# A nanobody on the DUF4911 domain: a walk through the interface

Our target was a DUF4911 domain-containing protein from Candidatus Binatus sp., and the sequence shown may be one domain of it.

Target: MSKRPPSIDSMLIAIPPEQIVLFKSIVESYDNLATLRTEDPTRHHLRIYFSADSRAEVEAMMASLAAQFTIERIGEG

The binder was a nanobody, with residues numbered sequentially along the chain.

Starting nanobody: QVQLQESGGGLVQAGDSLRLSCTTSGSTSSISTVGWFRQAPGEEREFGASIYRNGDTKYADSVKGRFTISRDNAKNTVYLQMNSLKAEDTAVYYCAAVIWGSLRRPGEADYWGQGTQVTVSS

The two are predicted to dock like this:
């Protein structure tokens, strides 16, 4: 039986400025799945923090959101 | 899993136009961004253009204004309209796709086509 991993992962993404408010609202509606922080407001870079255990769920959420939002994947952490 | 198949390559003269097609099959709902890269002999694969599922587009500076990428979701096909072709456009053109995110560097692609040769004689 594996223990809950202790580590936090992150992703760096870019969203067009006009899409950011709605994008944040949708991500924040997922109960405790991920936390968003603005990393660079002038470049519209957002960092997504999540438990390593939740990576598969976060990846699925991002794939679903990419149907609506123009999401650029800048880096992983 | 997703398969990409390019078509429309060939030999043309400088100044001509050519349209490439990339048909996606398999789990097509699992990809969001599709694009084109090109590789001339002895060079690295170079980004050409990409189109997001929502219709937004990105272009390399070297092709901006001459190439147009478009998408027909009903046919699961992405097109690259190449106008005012130059000898420098001679390359193997590769279709690529990503599950989500940007498609500007070869390392971002989740899936690749086998490529189609475009040769522009001057």
């Amino acid at each position: 039986m594996s223990k809950r991993p202790p580590s936090i992962d992150s992703m760096l993404i870019a969203i067009p400025p006009e899409q950011i408010v709605l994008f944040k609202s949708i991500v924040e509606s997922y109960d405790n799945l991920a936390t968003l922080r603005t990393e660079d407001p002038t470049r519209h870079h957002l960092r997504i923090y999540f438990s390593a255990d939740s990576r598969a769920e976060v990846e699925a959420m991002m794939a679903s959101l990419a149907a609506q939002f123009t999401i650029e994947r800048i880096g992983e952490g | 899993q997703v398969q990409l198949q390019e078509s429309g390559g060939g030999l043309v003269q400088a100044g001509d136009s050519l349209r490439l097609s990339c048909t996606t099959s398999g789990s097509t709902s699992s990809i969001s961004t599709v694009g084109w890269f090109r590789q001339a002999p002895g060079e690295e694969r170079e980004f050409g253009a990409s189109i997001y599922r929502n219709g937004d587009t990105k272009y390399a500076d070297s092709v901006k204004g001459r190439f147009t990428i478009s998408r027909d979701n009903a046919k699961n096909t992405v097109y690259l309209q190449m106008n005012s072709l130059k000898a420098e456009d001679t390359a193997v053109y590769y279709c690529a796709a990503v599950i989500w995110g940007s498609l500007r560097r070869p390392g971002e692609a989740d899936y690749w086509g086998q490529g189609t040769q475009v040769t522009v004689s001057s």

All structures here, and every verdict on binding, were computed by a structure prediction model; none was measured at the bench.

## CDR3 against the strands and the helix

The first mutant carried Trp100Ser, in CDR3. In the template, Trp100 lay against the target's Met11, Ile13, Met62, Ala63, Ile71 and Arg73, and hydrogen-bonded to its Glu59. Would a small polar residue do there? By the score, the mutant was far inferior, so Trp100 stayed. The model could not place Ser100 with confidence, leaving no new contacts to read. The likely reason is size: serine is too small to cover that largely greasy patch.

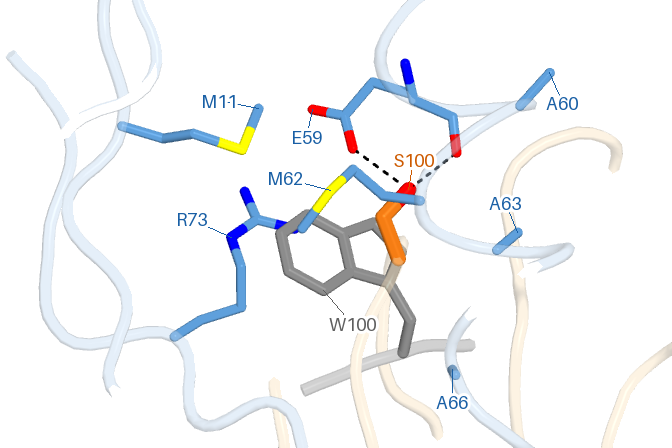
Close-up of Trp100Ser, with the old side chain in gray, the new one in orange and target residues including Met11, Glu59, Met62 and Arg73 in blue. Here and below, any dashes link polar atoms that lie close in one sampled model; only those that persist from model to model count as bonds in the text.

Next came Arg104Ser, also in CDR3. Arg104 had formed a salt bridge with the target's Glu72. This mutant was inferior by the score, though not by the widest margin, and the template kept its arginine. Again there was no trustworthy placement for the new side chain. Serine carries no charge, so the loss of the attraction to Glu72 probably counted against it.

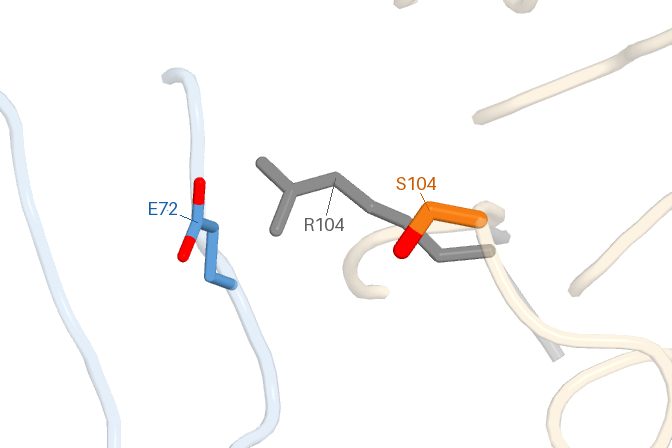
Close-up of Arg104Ser beside the target's Glu72.

The third mutant went back to the tryptophan, this time with Trp100Leu. The old residue's contacts were those just described: a broad, mostly hydrophobic patch plus the hydrogen bond to Glu59. Leucine at least kept the greasy character. Even so, the mutant was far inferior by the score, and the template did not change. Leu100 had no reliable modelled position. Leucine is smaller than tryptophan, has no aromatic ring and cannot hydrogen-bond through its side chain, which together may explain the result.

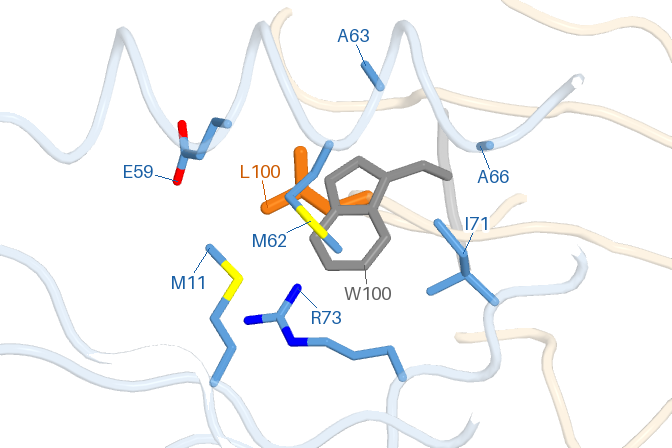
Close-up of Trp100Leu, with target residues including Met11, Glu59, Met62, Ala63 and Ile71.

Ser102Pro followed, two positions along the same loop. Ser102 had rested against the target's Glu72 and hydrogen-bonded to the backbone of its Arg73. Far inferior by the score was the verdict, and Ser102 remained. The model gave no dependable view of Pro102's contacts. Proline's side chain has no group for hydrogen bonding, so it could not have replaced the serine's bond; its rigidity may also have disturbed the loop.

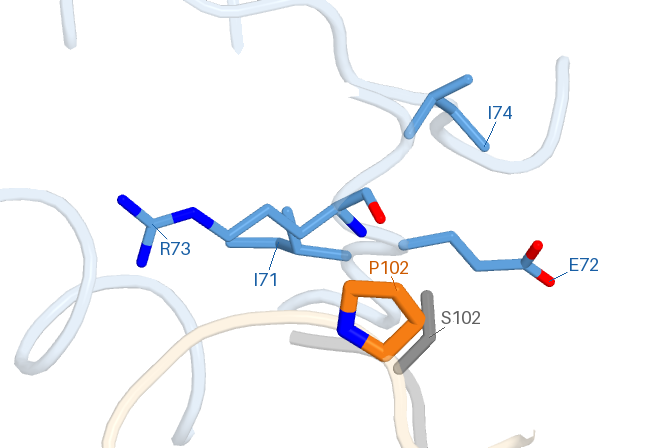
Close-up of Ser102Pro, the variant laid onto the earlier design's pose, with the target's Ile71, Glu72, Arg73 and Ile74.

Then position 100 again, with Trp100Glu. The tryptophan being replaced still spanned the hydrophobic patch and reached the target's Glu59. The mutant proved far inferior by the score, and the template carried on with Trp100. No confident contacts came with Glu100. A negative charge is poorly suited to a greasy surface, and here it would also have come near the target's own negative Glu59.

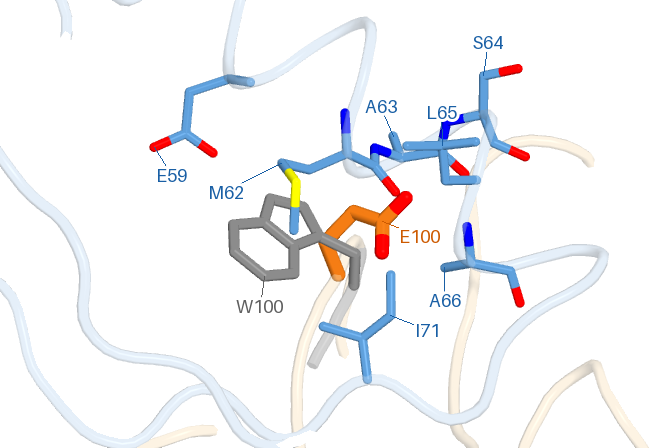
Close-up of Trp100Glu, the variant laid onto the earlier design's pose, with target residues including Glu59, Met62, Ala63 and Ile71.

## CDR2 around Glu72 and Thr70, with CDR3 in between

Now to CDR2, and Lys58Ala. In the template, Lys58 made a salt bridge with the target's Glu72, the same acid that Arg104 engaged. By the score this mutant was far inferior, and the lysine was retained. Ala58 could not be positioned reliably. The simplest inference is charge: alanine has none to offer Glu72.

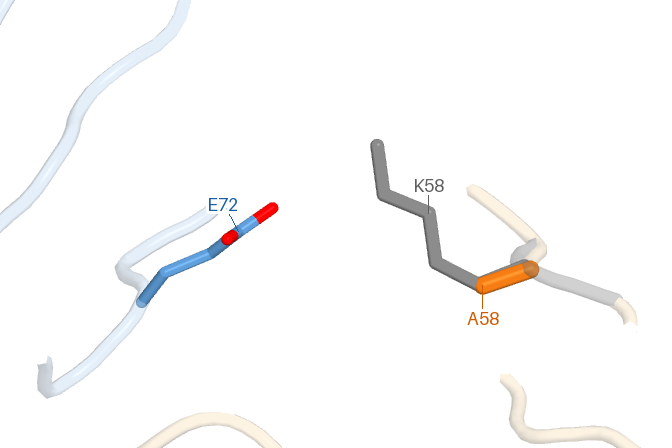
Close-up of Lys58Ala, the variant laid onto the earlier design's pose, with the target's Glu72.

Trp100Ala was the next mutant, trimming the CDR3 tryptophan to a single methyl group. At stake were the same hydrophobic contacts and the hydrogen bond to the target's Glu59. Once more the score put the mutant far inferior, and the template was unchanged. There was no firm placement for Ala100. Alanine is nonpolar, but very small, so most of the covered surface would presumably have been exposed.

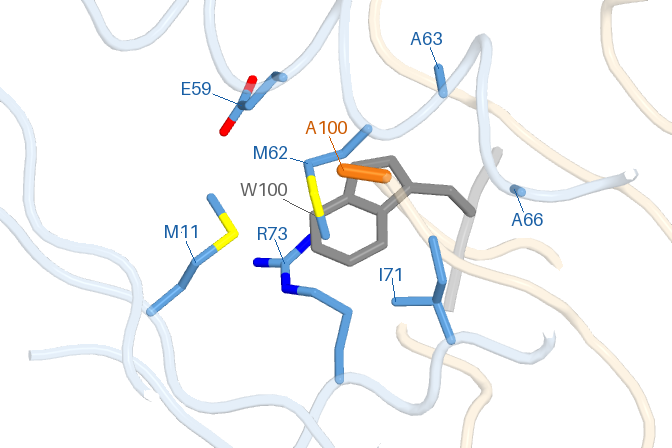
Close-up of Trp100Ala, with target residues including Met11, Glu59, Met62, Ala63 and Arg73.

Back in CDR2, the edit was Tyr52Glu. Tyr52 had sat against the target's Thr70, in a loop. The mutant came out far inferior by the score, so the tyrosine stayed. The model offered no confident contacts for Glu52. The swap removed an aromatic ring and added a negative charge in the neighborhood of the target's Glu72, and either change could have hurt.

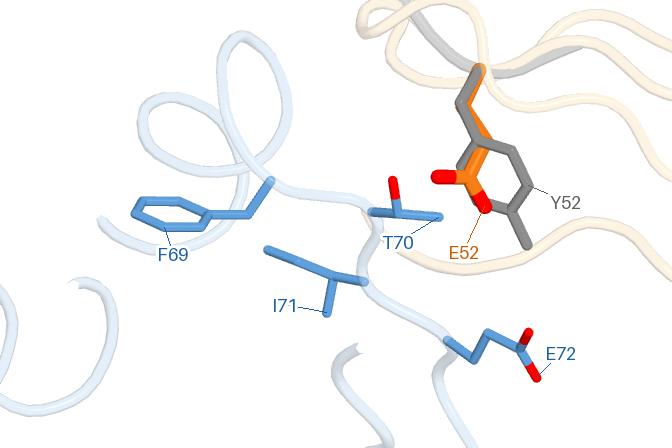
Close-up of Tyr52Glu, the variant laid onto the earlier design's pose, with the target's Phe69, Thr70, Ile71 and Glu72.

## CDR1 over the alanine-rich helix

The next edit was Ser32Asn, our first look at CDR1. Ser32 had made only slight contact with the target's Ala66, on a helix. This time the mutant was superior by the score, and Asn32 entered the template. The new side chain was modelled hydrogen-bonding to the backbone of Ala63 and Ala67 while resting against Ala66. Asparagine is larger than serine and has a polar amide, which likely let it make use of backbone that serine had left alone.

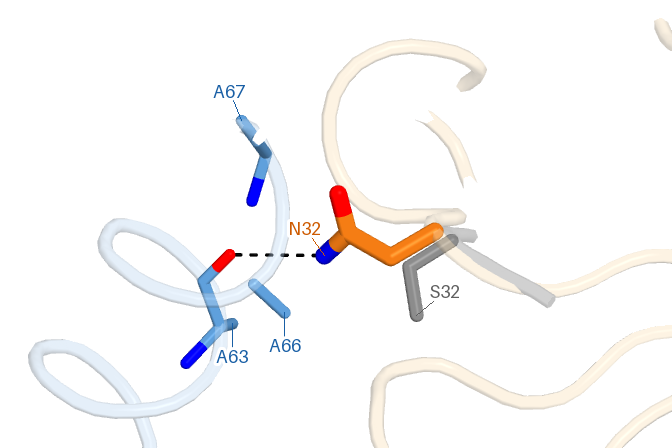
Close-up of Ser32Asn, with the target's Ala63, Ala66 and Ala67.

## CDR2 and CDR3 by turns

With Asn32 in place, the following mutant carried Arg53Ile in CDR2. Arg53 had lain against the target's Ala67. The outcome was far inferior by the score, and Arg53 was kept. Ile53 still touched Ala67, but elsewhere Asn32 lost its hydrogen bond to that residue's backbone. That loss may be part of the story, though the contacts hardly account for so large a drop.

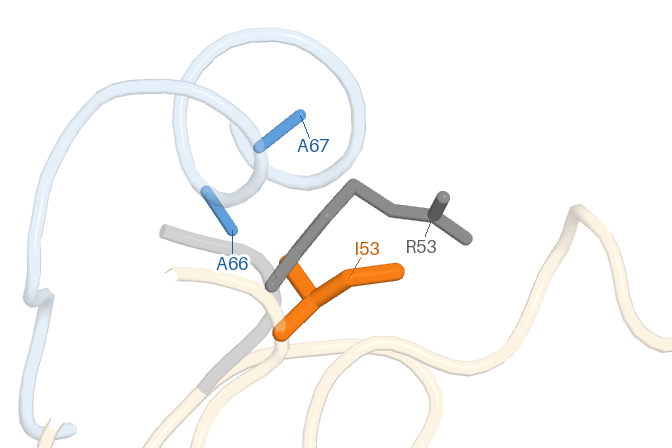
Close-up of Arg53Ile, with the target's Ala66 and Ala67.

Ser102Arg returned us to CDR3. In the updated template, Ser102 still rested against the target's Glu72, but its hydrogen bond to Arg73 no longer appeared. Arginine brought a positive charge toward an acid, yet the mutant was far inferior by the score; the serine held its place. Arg102 did contact Glu72, without a salt bridge, and Tyr52 gained a hydrogen bond to the same residue. Those contacts do not explain the result. Arginine's bulk, or its charge close to the target's Arg73, may have been a burden.

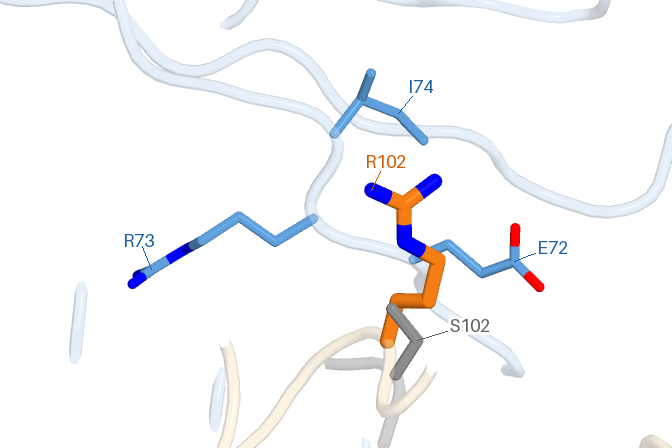
Close-up of Ser102Arg, with the target's Glu72, Arg73 and Ile74.

In CDR2, Asp56Asn was tried next. Asp56 had both hydrogen-bonded to the target's Thr70 and packed against it. The mutant was inferior by the score, by a plain rather than a large margin, so Asp56 remained. Asn56 kept the hydrogen bond but not the packing. The two side chains are nearly the same size, so the lost negative charge may have mattered too.

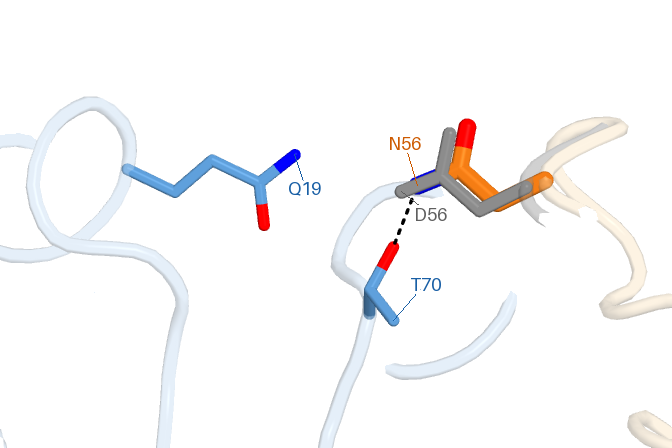
Close-up of Asp56Asn, with the target's Gln19 and Thr70.

Tyr52Asn brought us back to the tyrosine that leaned on the target's Thr70. Asparagine is polar but much smaller. It was far inferior by the score, and the template went forward with Tyr52. No dependable contacts were modelled for Asn52. As with the glutamate at this position, the aromatic ring was gone, and that is the likeliest common cause.

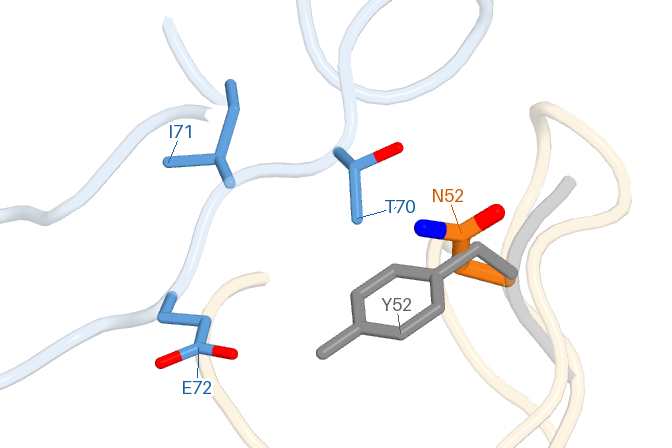
Close-up of Tyr52Asn, the variant laid onto the earlier design's pose, with the target's Thr70, Ile71 and Glu72.

A different edit at position 102, Ser102His, came next. The serine it replaced was touching the target's Glu72. By the score the mutant was level with the template, which therefore kept Ser102. His102 contacted both Glu72 and Arg73 and hydrogen-bonded to the backbone of Arg73. The additional contacts brought no clear predicted gain; perhaps the cost of fitting a larger side chain offset them.

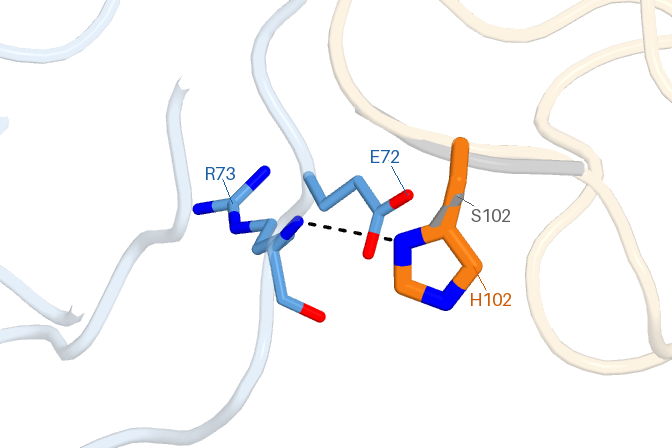
Close-up of Ser102His, with the target's Glu72 and Arg73.

## CDR1 again, then the partners of Glu72 and Ile71

Asn32Gln tested the new CDR1 residue. Asn32 was hydrogen-bonding to the backbone of the target's Ala63 and Ala67 and resting on Ala66. Glutamine has the same amide on a longer side chain. Still, the mutant was far inferior by the score, and Asn32 stayed. Gln32 reproduced all of those contacts, and Tyr52 even gained a hydrogen bond to Glu72, so the listed contacts offer no explanation. The added length and flexibility are possible culprits, no more.

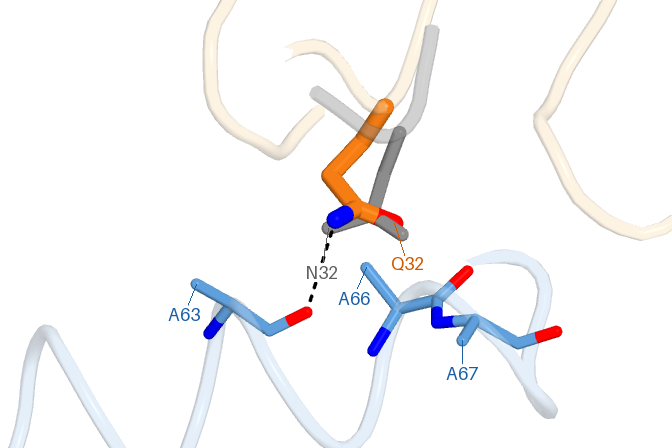
Close-up of Asn32Gln, with the target's Ala63, Ala66 and Ala67.

Then Arg104Lys, at the CDR3 position whose arginine formed a salt bridge with the target's Glu72. One positive charge replaced another. The mutant was superior by the score, and Lys104 joined Asn32 in the template. Lys104 kept the salt bridge and also packed against Glu72. Meanwhile, Tyr52 gained contact with the target's Ile71 and a hydrogen bond to its backbone. Lysine's slimmer side chain may have allowed a better fit, though this is only an inference.

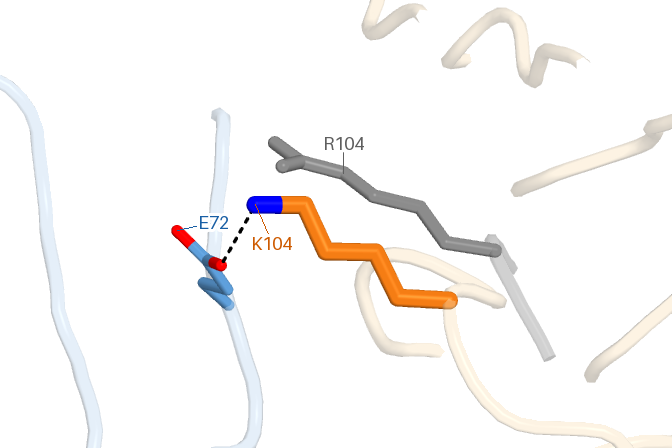
Close-up of Arg104Lys beside the target's Glu72.

Against this newer template, Tyr52Ser was the next mutant. Tyr52 now touched Thr70 and Ile71 and hydrogen-bonded to the backbone of Ile71. The score made the mutant far inferior, leaving the tyrosine in place. Ser52 had no confident placement. Serine does retain a hydroxyl, so the missing aromatic bulk is the more probable reason.

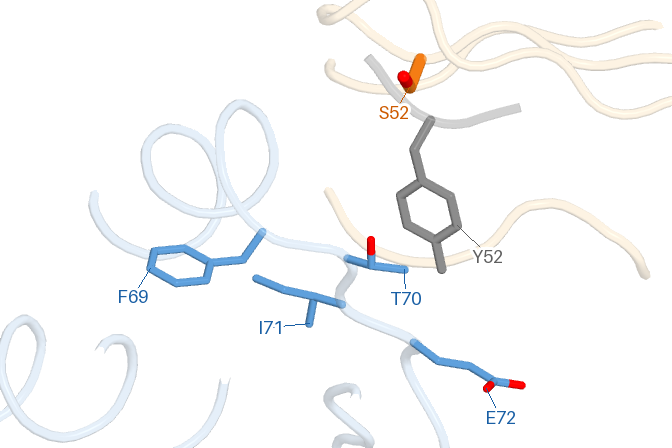
Close-up of Tyr52Ser, with the target's Phe69, Thr70, Ile71 and Glu72.

Finally, Tyr52Trp exchanged one aromatic residue for another, with the same Thr70 and Ile71 contacts at stake. The two designs were level by the score, and the template kept Tyr52. Trp52 preserved the tyrosine's contacts and added packing against Glu72. An aromatic ring of either kind seemed to serve, and the extra surface gave no clear predicted advantage.

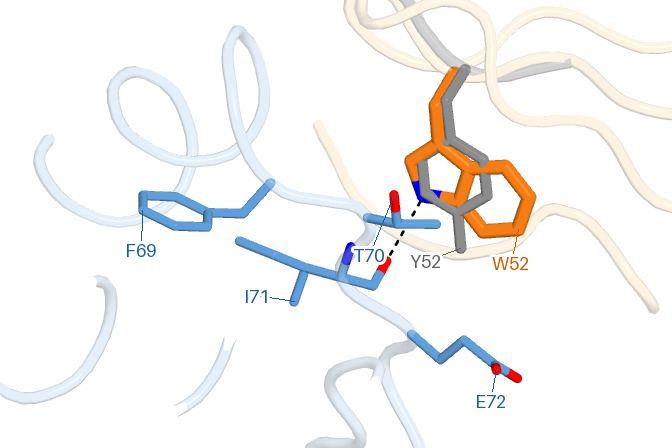
Close-up of Tyr52Trp, with the target's Phe69, Thr70, Ile71 and Glu72.

## What this target wants from a binder

The best design was the last template, the starting nanobody with Ser32Asn and Arg104Lys. It was far superior to the start by the score, although its predicted interface was only moderately confident.

Final nanobody: QVQLQESGGGLVQAGDSLRLSCTTSGSTSSINTVGWFRQAPGEEREFGASIYRNGDTKYADSVKGRFTISRDNAKNTVYLQMNSLKAEDTAVYYCAAVIWGSLKRPGEADYWGQGTQVTVSS

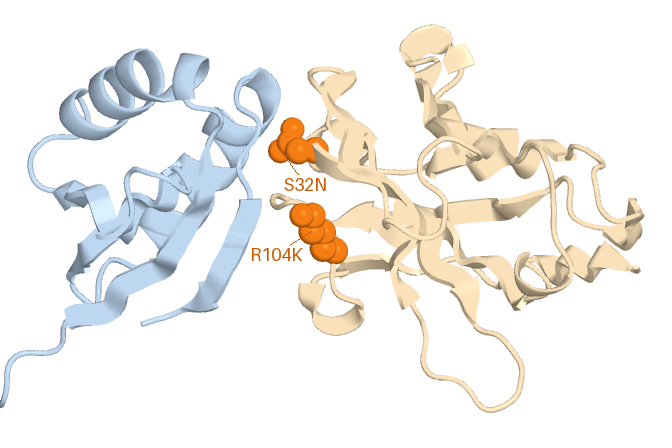
The whole final complex, with the target in pale blue, the binder in pale orange and the side chains that differ from the start as orange spheres.

The predictions favor a broad aromatic anchor at binder position 100, where tryptophan covers the target's hydrophobic patch and reaches Glu59. Small, aliphatic and acidic replacements all fared far worse. Position 52 also favors an aromatic side chain beside Thr70 and Ile71, with tyrosine and tryptophan about equal.

Around the target's Glu72, the predictions favor positive charge at positions 58 and 104. Lysine was preferred to arginine at 104, in a comparison made with Asn32 already present. Charge alone is not enough, since arginine at 102 fared badly. That position accepted serine or histidine, but not proline.

Over the helix, position 32 favors asparagine, whose side chain can reach the backbone of Ala63 and Ala67; the longer glutamine is best avoided. Arginine at 53 and aspartate at 56 were each preferred to the single alternative tried, for reasons the contacts only partly reveal.